The target is an anti-sigma factor antagonist from unclassified Verrucomicrobiota, possibly a single domain of the full protein.

Target sequence: MRGGRKSLIFLIFSEACAKLAQIFYKPRQPNMEITEEKSNDVSIIALNGRLNVTTTADLEKAFNKLFDENCTKILVDCRDLEYISSAGLRVLLAAAKQFKKISGEIALSGLSQNVKQVFEISGFTTIFPIYTTRDEAIKSF

Starting nanobody (VHH), numbered sequentially like the target: QVQLVESGGALVQPGGSLRLSCAASGFELPIDQVRWYRQAPGKEREWVAGMSFDFSHTSYEDSVKGRFTISRDDARNTVYLQMNSLKPEDTAVYYCNVIGDDEYWGQGTQVTVSS

Modelled complex:
Amino acid sequence: MRGGRKSLIFLIFSEACAKLAQIFYKPRQPNMEITEEKSNDVSIIALNGRLNVTTTADLEKAFNKLFDENCTKILVDCRDLEYISSAGLRVLLAAAKQFKKISGEIALSGLSQNVKQVFEISGFTTIFPIYTTRDEAIKSF
Amino acid sequence: QVQLVESGGALVQPGGSLRLSCAASGFELPIDQVRWYRQAPGKEREWVAGMSFDFSHTSYEDSVKGRFTISRDDARNTVYLQMNSLKPEDTAVYYCNVIGDDEYWGQGTQVTVSS
Repeated sequence: MRGGRKSLIFLIFSEACAKLAQIFYKPRQPNMEITEEKSNDVSIIALNGRLNVTTTADLEKAFNKLFDENCTKILVDCRDLEYISSAGLRVLLAAAKQFKKISGEIALSGLSQNVKQVFEISGFTTIFPIYTTRDEAIKSF
Repeated sequence: QVQLVESGGALVQPGGSLRLSCAASGFELPIDQVRWYRQAPGKEREWVAGMSFDFSHTSYEDSVKGRFTISRDDARNTVYLQMNSLKPEDTAVYYCNVIGDDEYWGQGTQVTVSS
């Protein structure tokens, strides 16, 4: 019965190996979760966690998907966004330029004071419409 | 490992000036912003000034505009806060804060403005 014992040991090592690979593959930053929602013709991207160089790829993918679908009303809901780096700001700026090509627009909602500070210090509050709540932002389209 | 070391805090009379320094050491990081915060006794920590490196933008809290100036020396990985026309309400521990791929804080330097 050699296969059964090796299979169980392999599964245990495989799980540990996967966790180690995730740690080495991703620098020591927390993950970010992105959820996509729609409200009528407004496409909503909700961000949860930290947006930095290690997590911007998922946001880029979400924007590219919406662009390929010709979505023109984009809300980035930042209520649960804890941190944003310059890399995250660059993704937002690139997306704004991308969507402008199809007469689309991006609005932001729910910036925490700390995240809003990053936008203000970078001069980004003049680039994007920013709303206190998701509902206010949706109504603005 | 990244370390931020603030220095330059002192006791000074009203109307005086101080220059705070924030030196980064360890290894080079992509630095997006450097920010100065302060915390007076019994109060919440508040933002004072900030500089965005990538977007070449500076901003200041209203009560310090015209009195405080943030600047940097890239060769030394050091950021400065020049504080002029100091007032008793500027008394606080001043913290340097760096935004990059992660957020880093110094341990603070005490500024006391008192007769």

All structures and outcomes here are computed predictions of the interface, not measurements.

Trial 1. Once D32M/F55L/S59Y is made, the predicted interaction is far weaker than the starting design's, and the binder has no reliable placement. In the original, CDR1 Asp32 hydrogen-bonds to the backbone of target Ser86, while CDR2 Phe55 rests against target Ser86, Leu89, Arg90, Ser122 and Phe124. Methionine is a poor hydrogen-bonder, leucine covers less than a ring, and tyrosine adds bulk where binder Ser59 only grazes target Glu120 and Ile121. Any of these could be responsible.

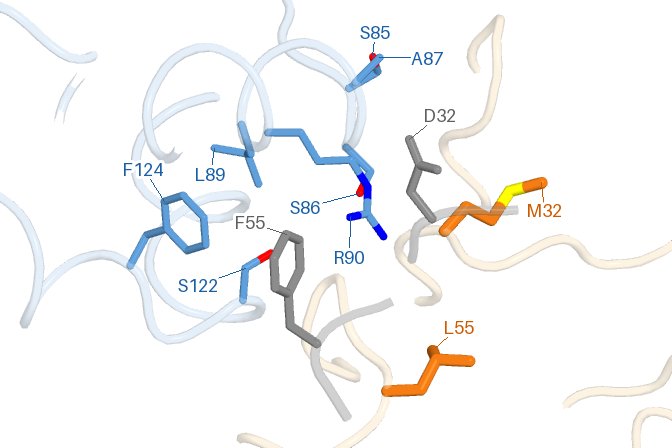
F55L and D32M, overlaid on the earlier pose near target Ser86, Leu89 and Phe124, with old side chains gray, new ones orange and target residues blue. Dashes in these pictures mark polar contacts in a single prediction; the discussion ignores those that don't recur across predictions.

Trial 2. If the binder is given R35L/S52Q/S59I, it will likely bind far worse, and no dependable complex emerges. Its Arg35 hydrogen-bonds to target Asn114 and leans on Ile121; a leucine side chain cannot make that bond. Binder Ser52 lies against target Ile121 and Ser122, where glutamine may not fit. The starting design remains the incumbent.

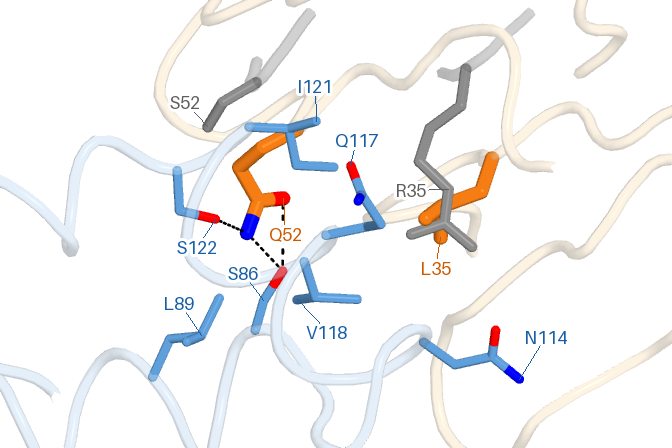
R35L and S52Q beside target Asn114, Ile121 and Ser122.

Trial 3. For D32E, the binding prediction is improved, and this design becomes the incumbent. Binder Glu32 keeps the hydrogen bond to the backbone of target Ser86, adds one to its side chain and touches Ser85. The pose shifts, and binder Arg35 comes to lie against target Gln117. The extra methylene probably lets the same carboxylate reach a better position at this helical serine.

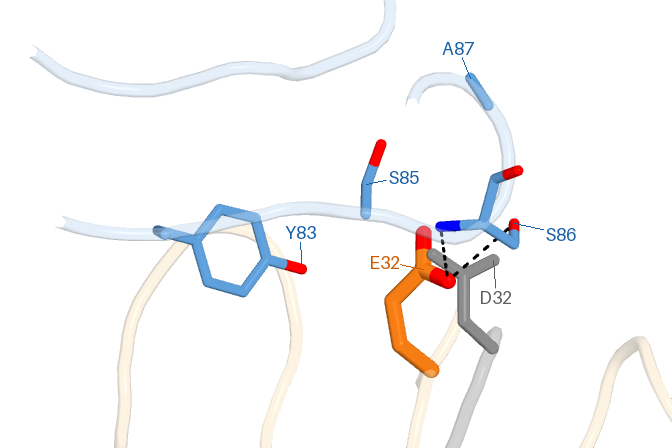
D32E beside target Ser85 and Ser86.

Trial 4. R35Q/D54R/G100Q has a strongly unfavorable predicted effect, leaving the binding mode unresolved. The incumbent's Asp54 hydrogen-bonds to target Ser86 and forms a salt bridge with Arg90, so arginine here would set like charges together. That is a plausible cause, but the variant also shortens binder Arg35, which contacts target Gln117 and Ile121, and adds a side chain to CDR3 Gly100, whose backbone bonds to target Tyr83.

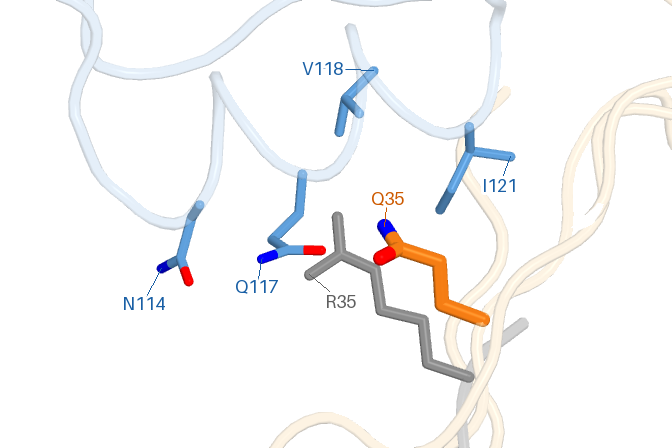
R35Q beside target Asn114, Gln117 and Ile121.

Trial 5. Once E32D/H57R/D101G is made, the modelled interaction is badly undermined and the pose becomes uncertain. Returning to Asp32 alone would only restore the starting design, which does dock, so the other swaps probably contribute. Binder His57 hydrogen-bonds to the backbone of target Ile121 and lies along Ser122 and Gly123, a site arginine may overrun. Binder Asp101 bonds through its backbone to target Arg50, and glycine could loosen that part of CDR3.

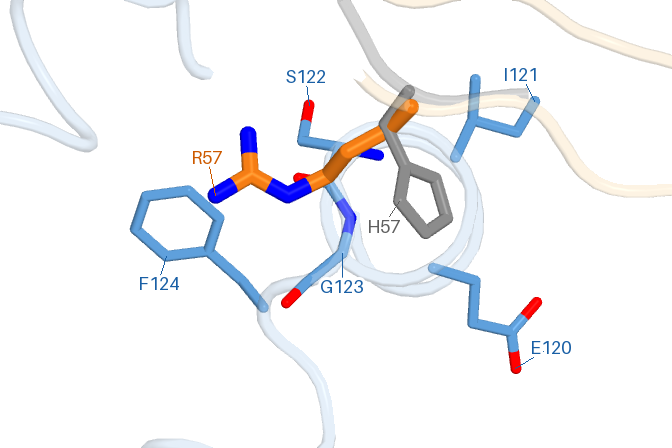
H57R, overlaid on the earlier pose near target Ile121, Ser122 and Gly123.

Trial 6. Given F55Y/I99T, the binder is expected to bind far worse, with no trustworthy pose. Tyrosine adds a hydroxyl to the ring that meets target Leu89 and Phe124, and this greasy patch may offer it neither room nor a partner. Threonine also puts a smaller, more polar group where binder Ile99 rests on target Tyr83.

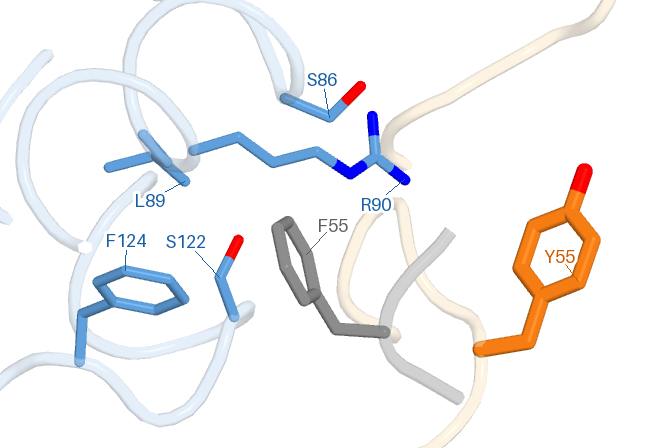
F55Y, overlaid on the earlier pose near target Leu89, Arg90 and Phe124.

Trial 7. For G50N/S52R/G100D, predicted binding is much weakened, and the binder finds no settled position. Each swap enlarges a small residue at the interface: binder Gly50 brushes target Ile121, binder Ser52 sits against target Ile121 and Ser122, and binder Gly100 bonds to target Tyr83. Crowding is a reasonable guess, especially with arginine at 52.

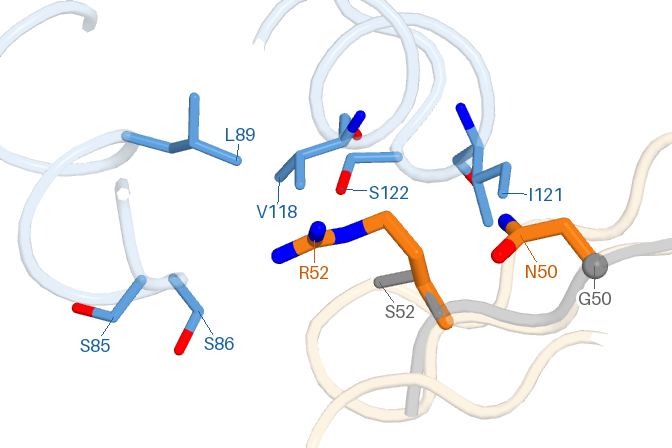
S52R and G50N, overlaid on the earlier pose near target Ile121 and Ser122.

Trial 8. S52A/I99L/D101E has a favorable predicted effect and is carried forward as the incumbent. Binder Glu101 retains the backbone hydrogen bond to target Arg50 and adds a salt bridge to it, a hydrogen bond to Asn52 and contact with Tyr83. On the binder's side, Ala52 keeps serine's contacts, Leu99 only skims target Tyr83 and Val118, and Arg35 loses its contact with target Gln117. The longer acid looks like the main gain, although no variant isolates it.

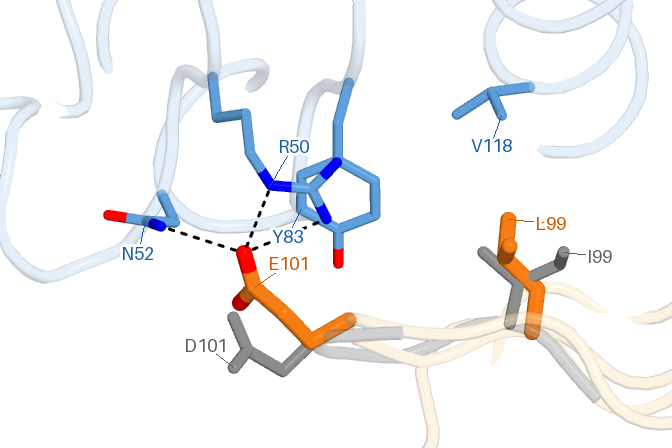
D101E and I99L beside target Arg50, Asn52, Tyr83 and Val118.

Trial 9. Once G100V/E101Y is made, the computed interaction is far weaker than the incumbent's. Binder Val100 preserves the backbone bond to target Tyr83. Binder Tyr101 lies against target Arg28 and Arg50 and still hydrogen-bonds to Arg50, but gives up the salt bridge and the contacts with Asn52 and Tyr83. A neutral ring probably suits these basic loops less than a carboxylate does, though valine may also strain a backbone that glycine leaves flexible.

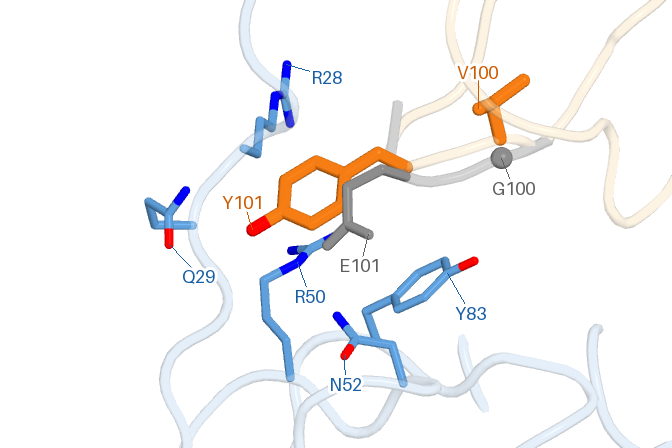
E101Y and G100V near target Arg28, Arg50 and Tyr83, with the old binder overlaid on the new pose.

Trial 10. If the binder is given F55E, it will likely bind far worse; this swap alone leaves it without a credible pose. Glutamate might seem a match for target Arg90, but binder Phe55 also covers target Leu89 and Phe124. Trading the ring for a charge probably removes a hydrophobic anchor and puts a carboxylate where it is poorly solvated.

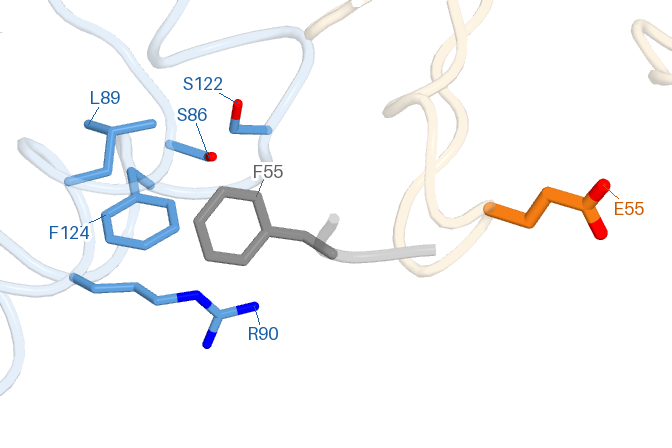
F55E, overlaid on the earlier pose near target Leu89, Arg90 and Phe124.

Trial 11. For H57S, the binding prediction is about unchanged, and the incumbent keeps its histidine. Binder Ser57 still hydrogen-bonds to the backbone of target Ile121 and touches Ser122. Contact with target Gly123 goes, as does that between binder Glu101 and target Tyr83. The backbone bond appears to matter more here than the ring.

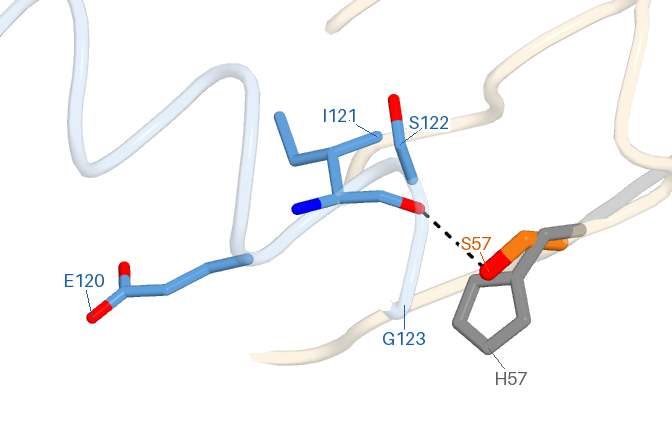
H57S beside target Ile121, Ser122 and Gly123.

Trial 12. R35I/F55Y is predicted to be strongly unfavorable, and no convincing complex forms. The incumbent's Arg35 now only leans on target Ile121, which isoleucine might also manage, though its branched shape differs. Tyrosine again brings a hydroxyl to the patch around target Leu89 and Phe124. Its presence in trial 6 as well casts suspicion on F55Y, without separating it from the accompanying swaps.

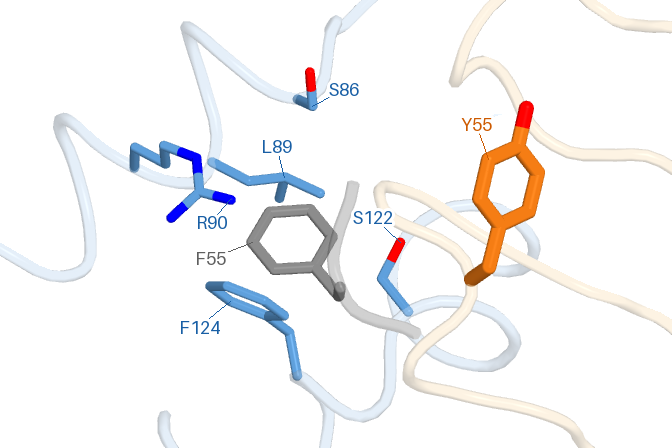
F55Y, overlaid on the earlier pose near target Leu89, Ser122 and Phe124.

Trial 13. Once L29Y/F53I is made, the predicted interaction is strengthened, and the variant takes over as incumbent. In CDR1, Leu29 has no lasting target contact, whereas Tyr29 reaches target Lys26, whose long side chain can lie against an aromatic ring. Binder position 53 has no consistent contact as either residue. The pose also shifts, so an indirect contribution from Ile53 remains possible.

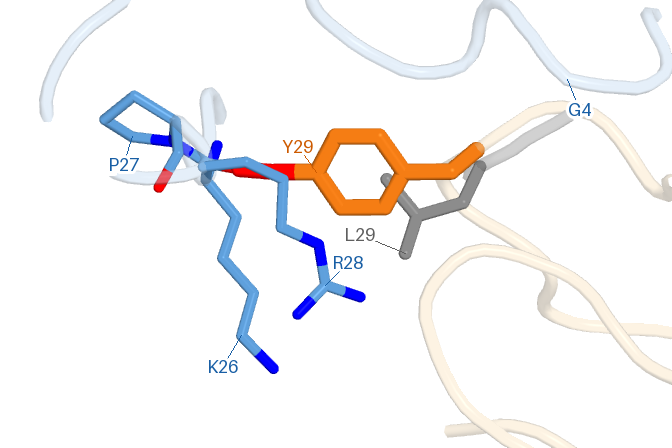
L29Y near target Lys26, Pro27 and Arg28, with the old binder overlaid on the new pose.

Trial 14. Given P30T/E32Y/R35T, the binder will likely bind much worse. Its Tyr32 touches target Ser85 and Ser86 but trades the Ser86 hydrogen bonds for one to the backbone of Ile84. Binder Thr35 still meets target Ile121, and position 30 remains out of contact. The pose shifts: binder Asp102 gains a backbone bond to target Tyr83, but binder Phe55 leaves target Ser86, and binder Glu101 loses its salt bridge to target Arg50 and its bond to Asn52. The bulky tyrosine may be levering these contacts apart.

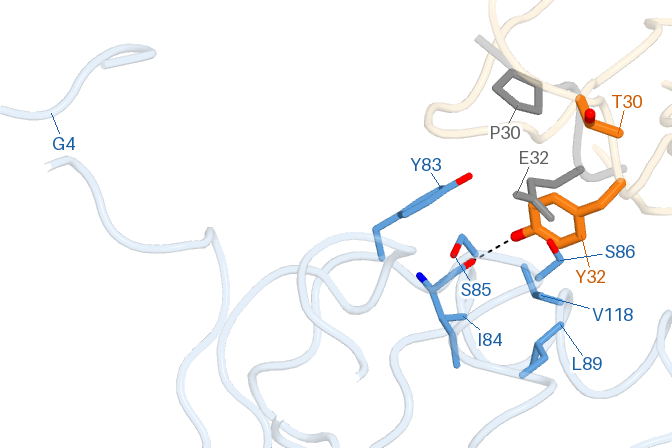
E32Y and P30T with target Ile84, Ser85 and Ser86.

Trial 15. For Y29L/P30I/D102L, predicted binding is greatly weakened, with no reliable docking. The swaps remove the ring that meets target Lys26 and the charge on binder Asp102, which forms a salt bridge with target Arg28. Binder Pro30 has no regular contact but may help shape CDR1. Since earlier designs dock with Leu29, the lost acid or proline is the likelier cause.

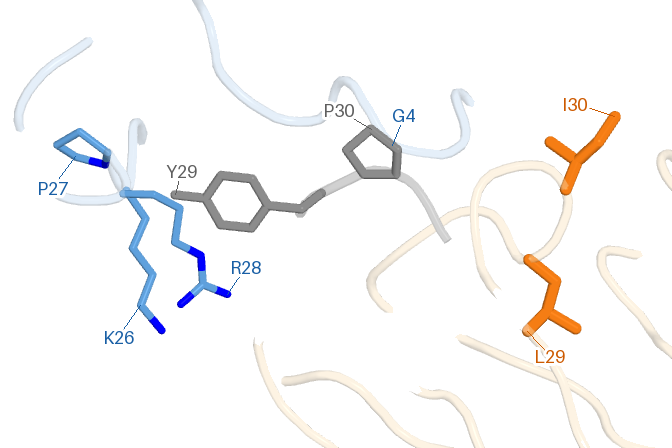
Y29L and P30I, overlaid on the earlier pose near target Lys26 and Arg28.

Trial 16. Q33E/H57S has a strongly unfavorable predicted effect, and the pose cannot be assigned with confidence. Binder Gln33 nestles against target Val118 and Ile121, hydrogen-bonding to the Val118 backbone and to Ser122. Glutamate has nearly the same shape, but cannot donate to a backbone carbonyl and brings charge into a largely nonpolar site. H57S alone is neutral on an earlier incumbent, so Q33E is the probable cause.

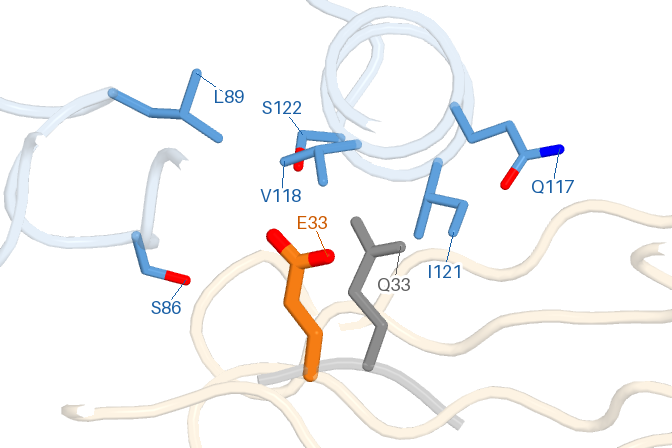
Q33E beside target Val118, Ile121 and Ser122.

The best design overall comes from trial 13 and carries L29Y/D32E/S52A/F53I/I99L/D101E. It is predicted to bind far better than the start, with a confidently modelled interface.

Final sequence: QVQLVESGGALVQPGGSLRLSCAASGFEYPIEQVRWYRQAPGKEREWVAGMAIDFSHTSYEDSVKGRFTISRDDARNTVYLQMNSLKPEDTAVYYCNVLGEDEYWGQGTQVTVSS

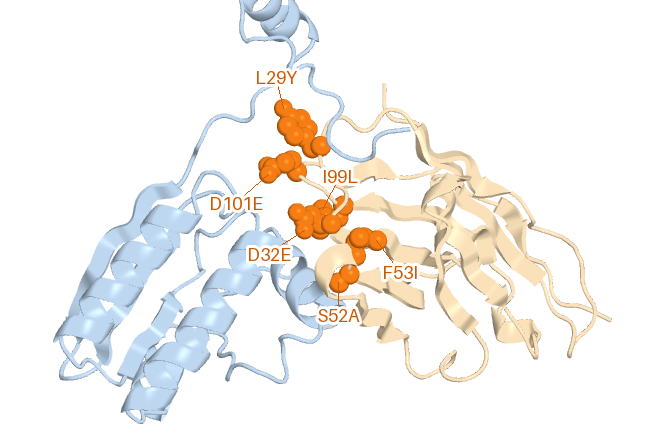
The whole final complex, with the target pale blue, the binder pale orange and side chains that differ from the start as orange spheres.

The predictions favor a binder that covers the target's helical face and reaches its basic loops with acids. At the center, they favor binder Phe55 against target Leu89 and Phe124, and the neutral amide of binder Gln33 against target Val118, Ile121 and Ser122. Target Ile121 is also met by binder Arg35, framework Trp47, a small residue at 52, and histidine or serine at 57 bonding to its backbone. Framework Tyr37 hydrogen-bonds to target Gln117.

Around this center, the favored binder has Glu32 at target Ser86, Asp54 at target Arg90, Glu101 at target Arg50 and Asn52, and Asp102 at target Arg28. Its Gly100 bonds through the backbone to target Tyr83, and its Tyr29 extends the interface to target Lys26.

The predictions argue most clearly against an acid at binder position 55, and probably at 33. With less certainty, because those swaps come in combinations, they also disfavor tyrosine or leucine at 55, large side chains at 52, replacing Gly100 or Arg35, and removing the acids at 32, 54, 101 and 102.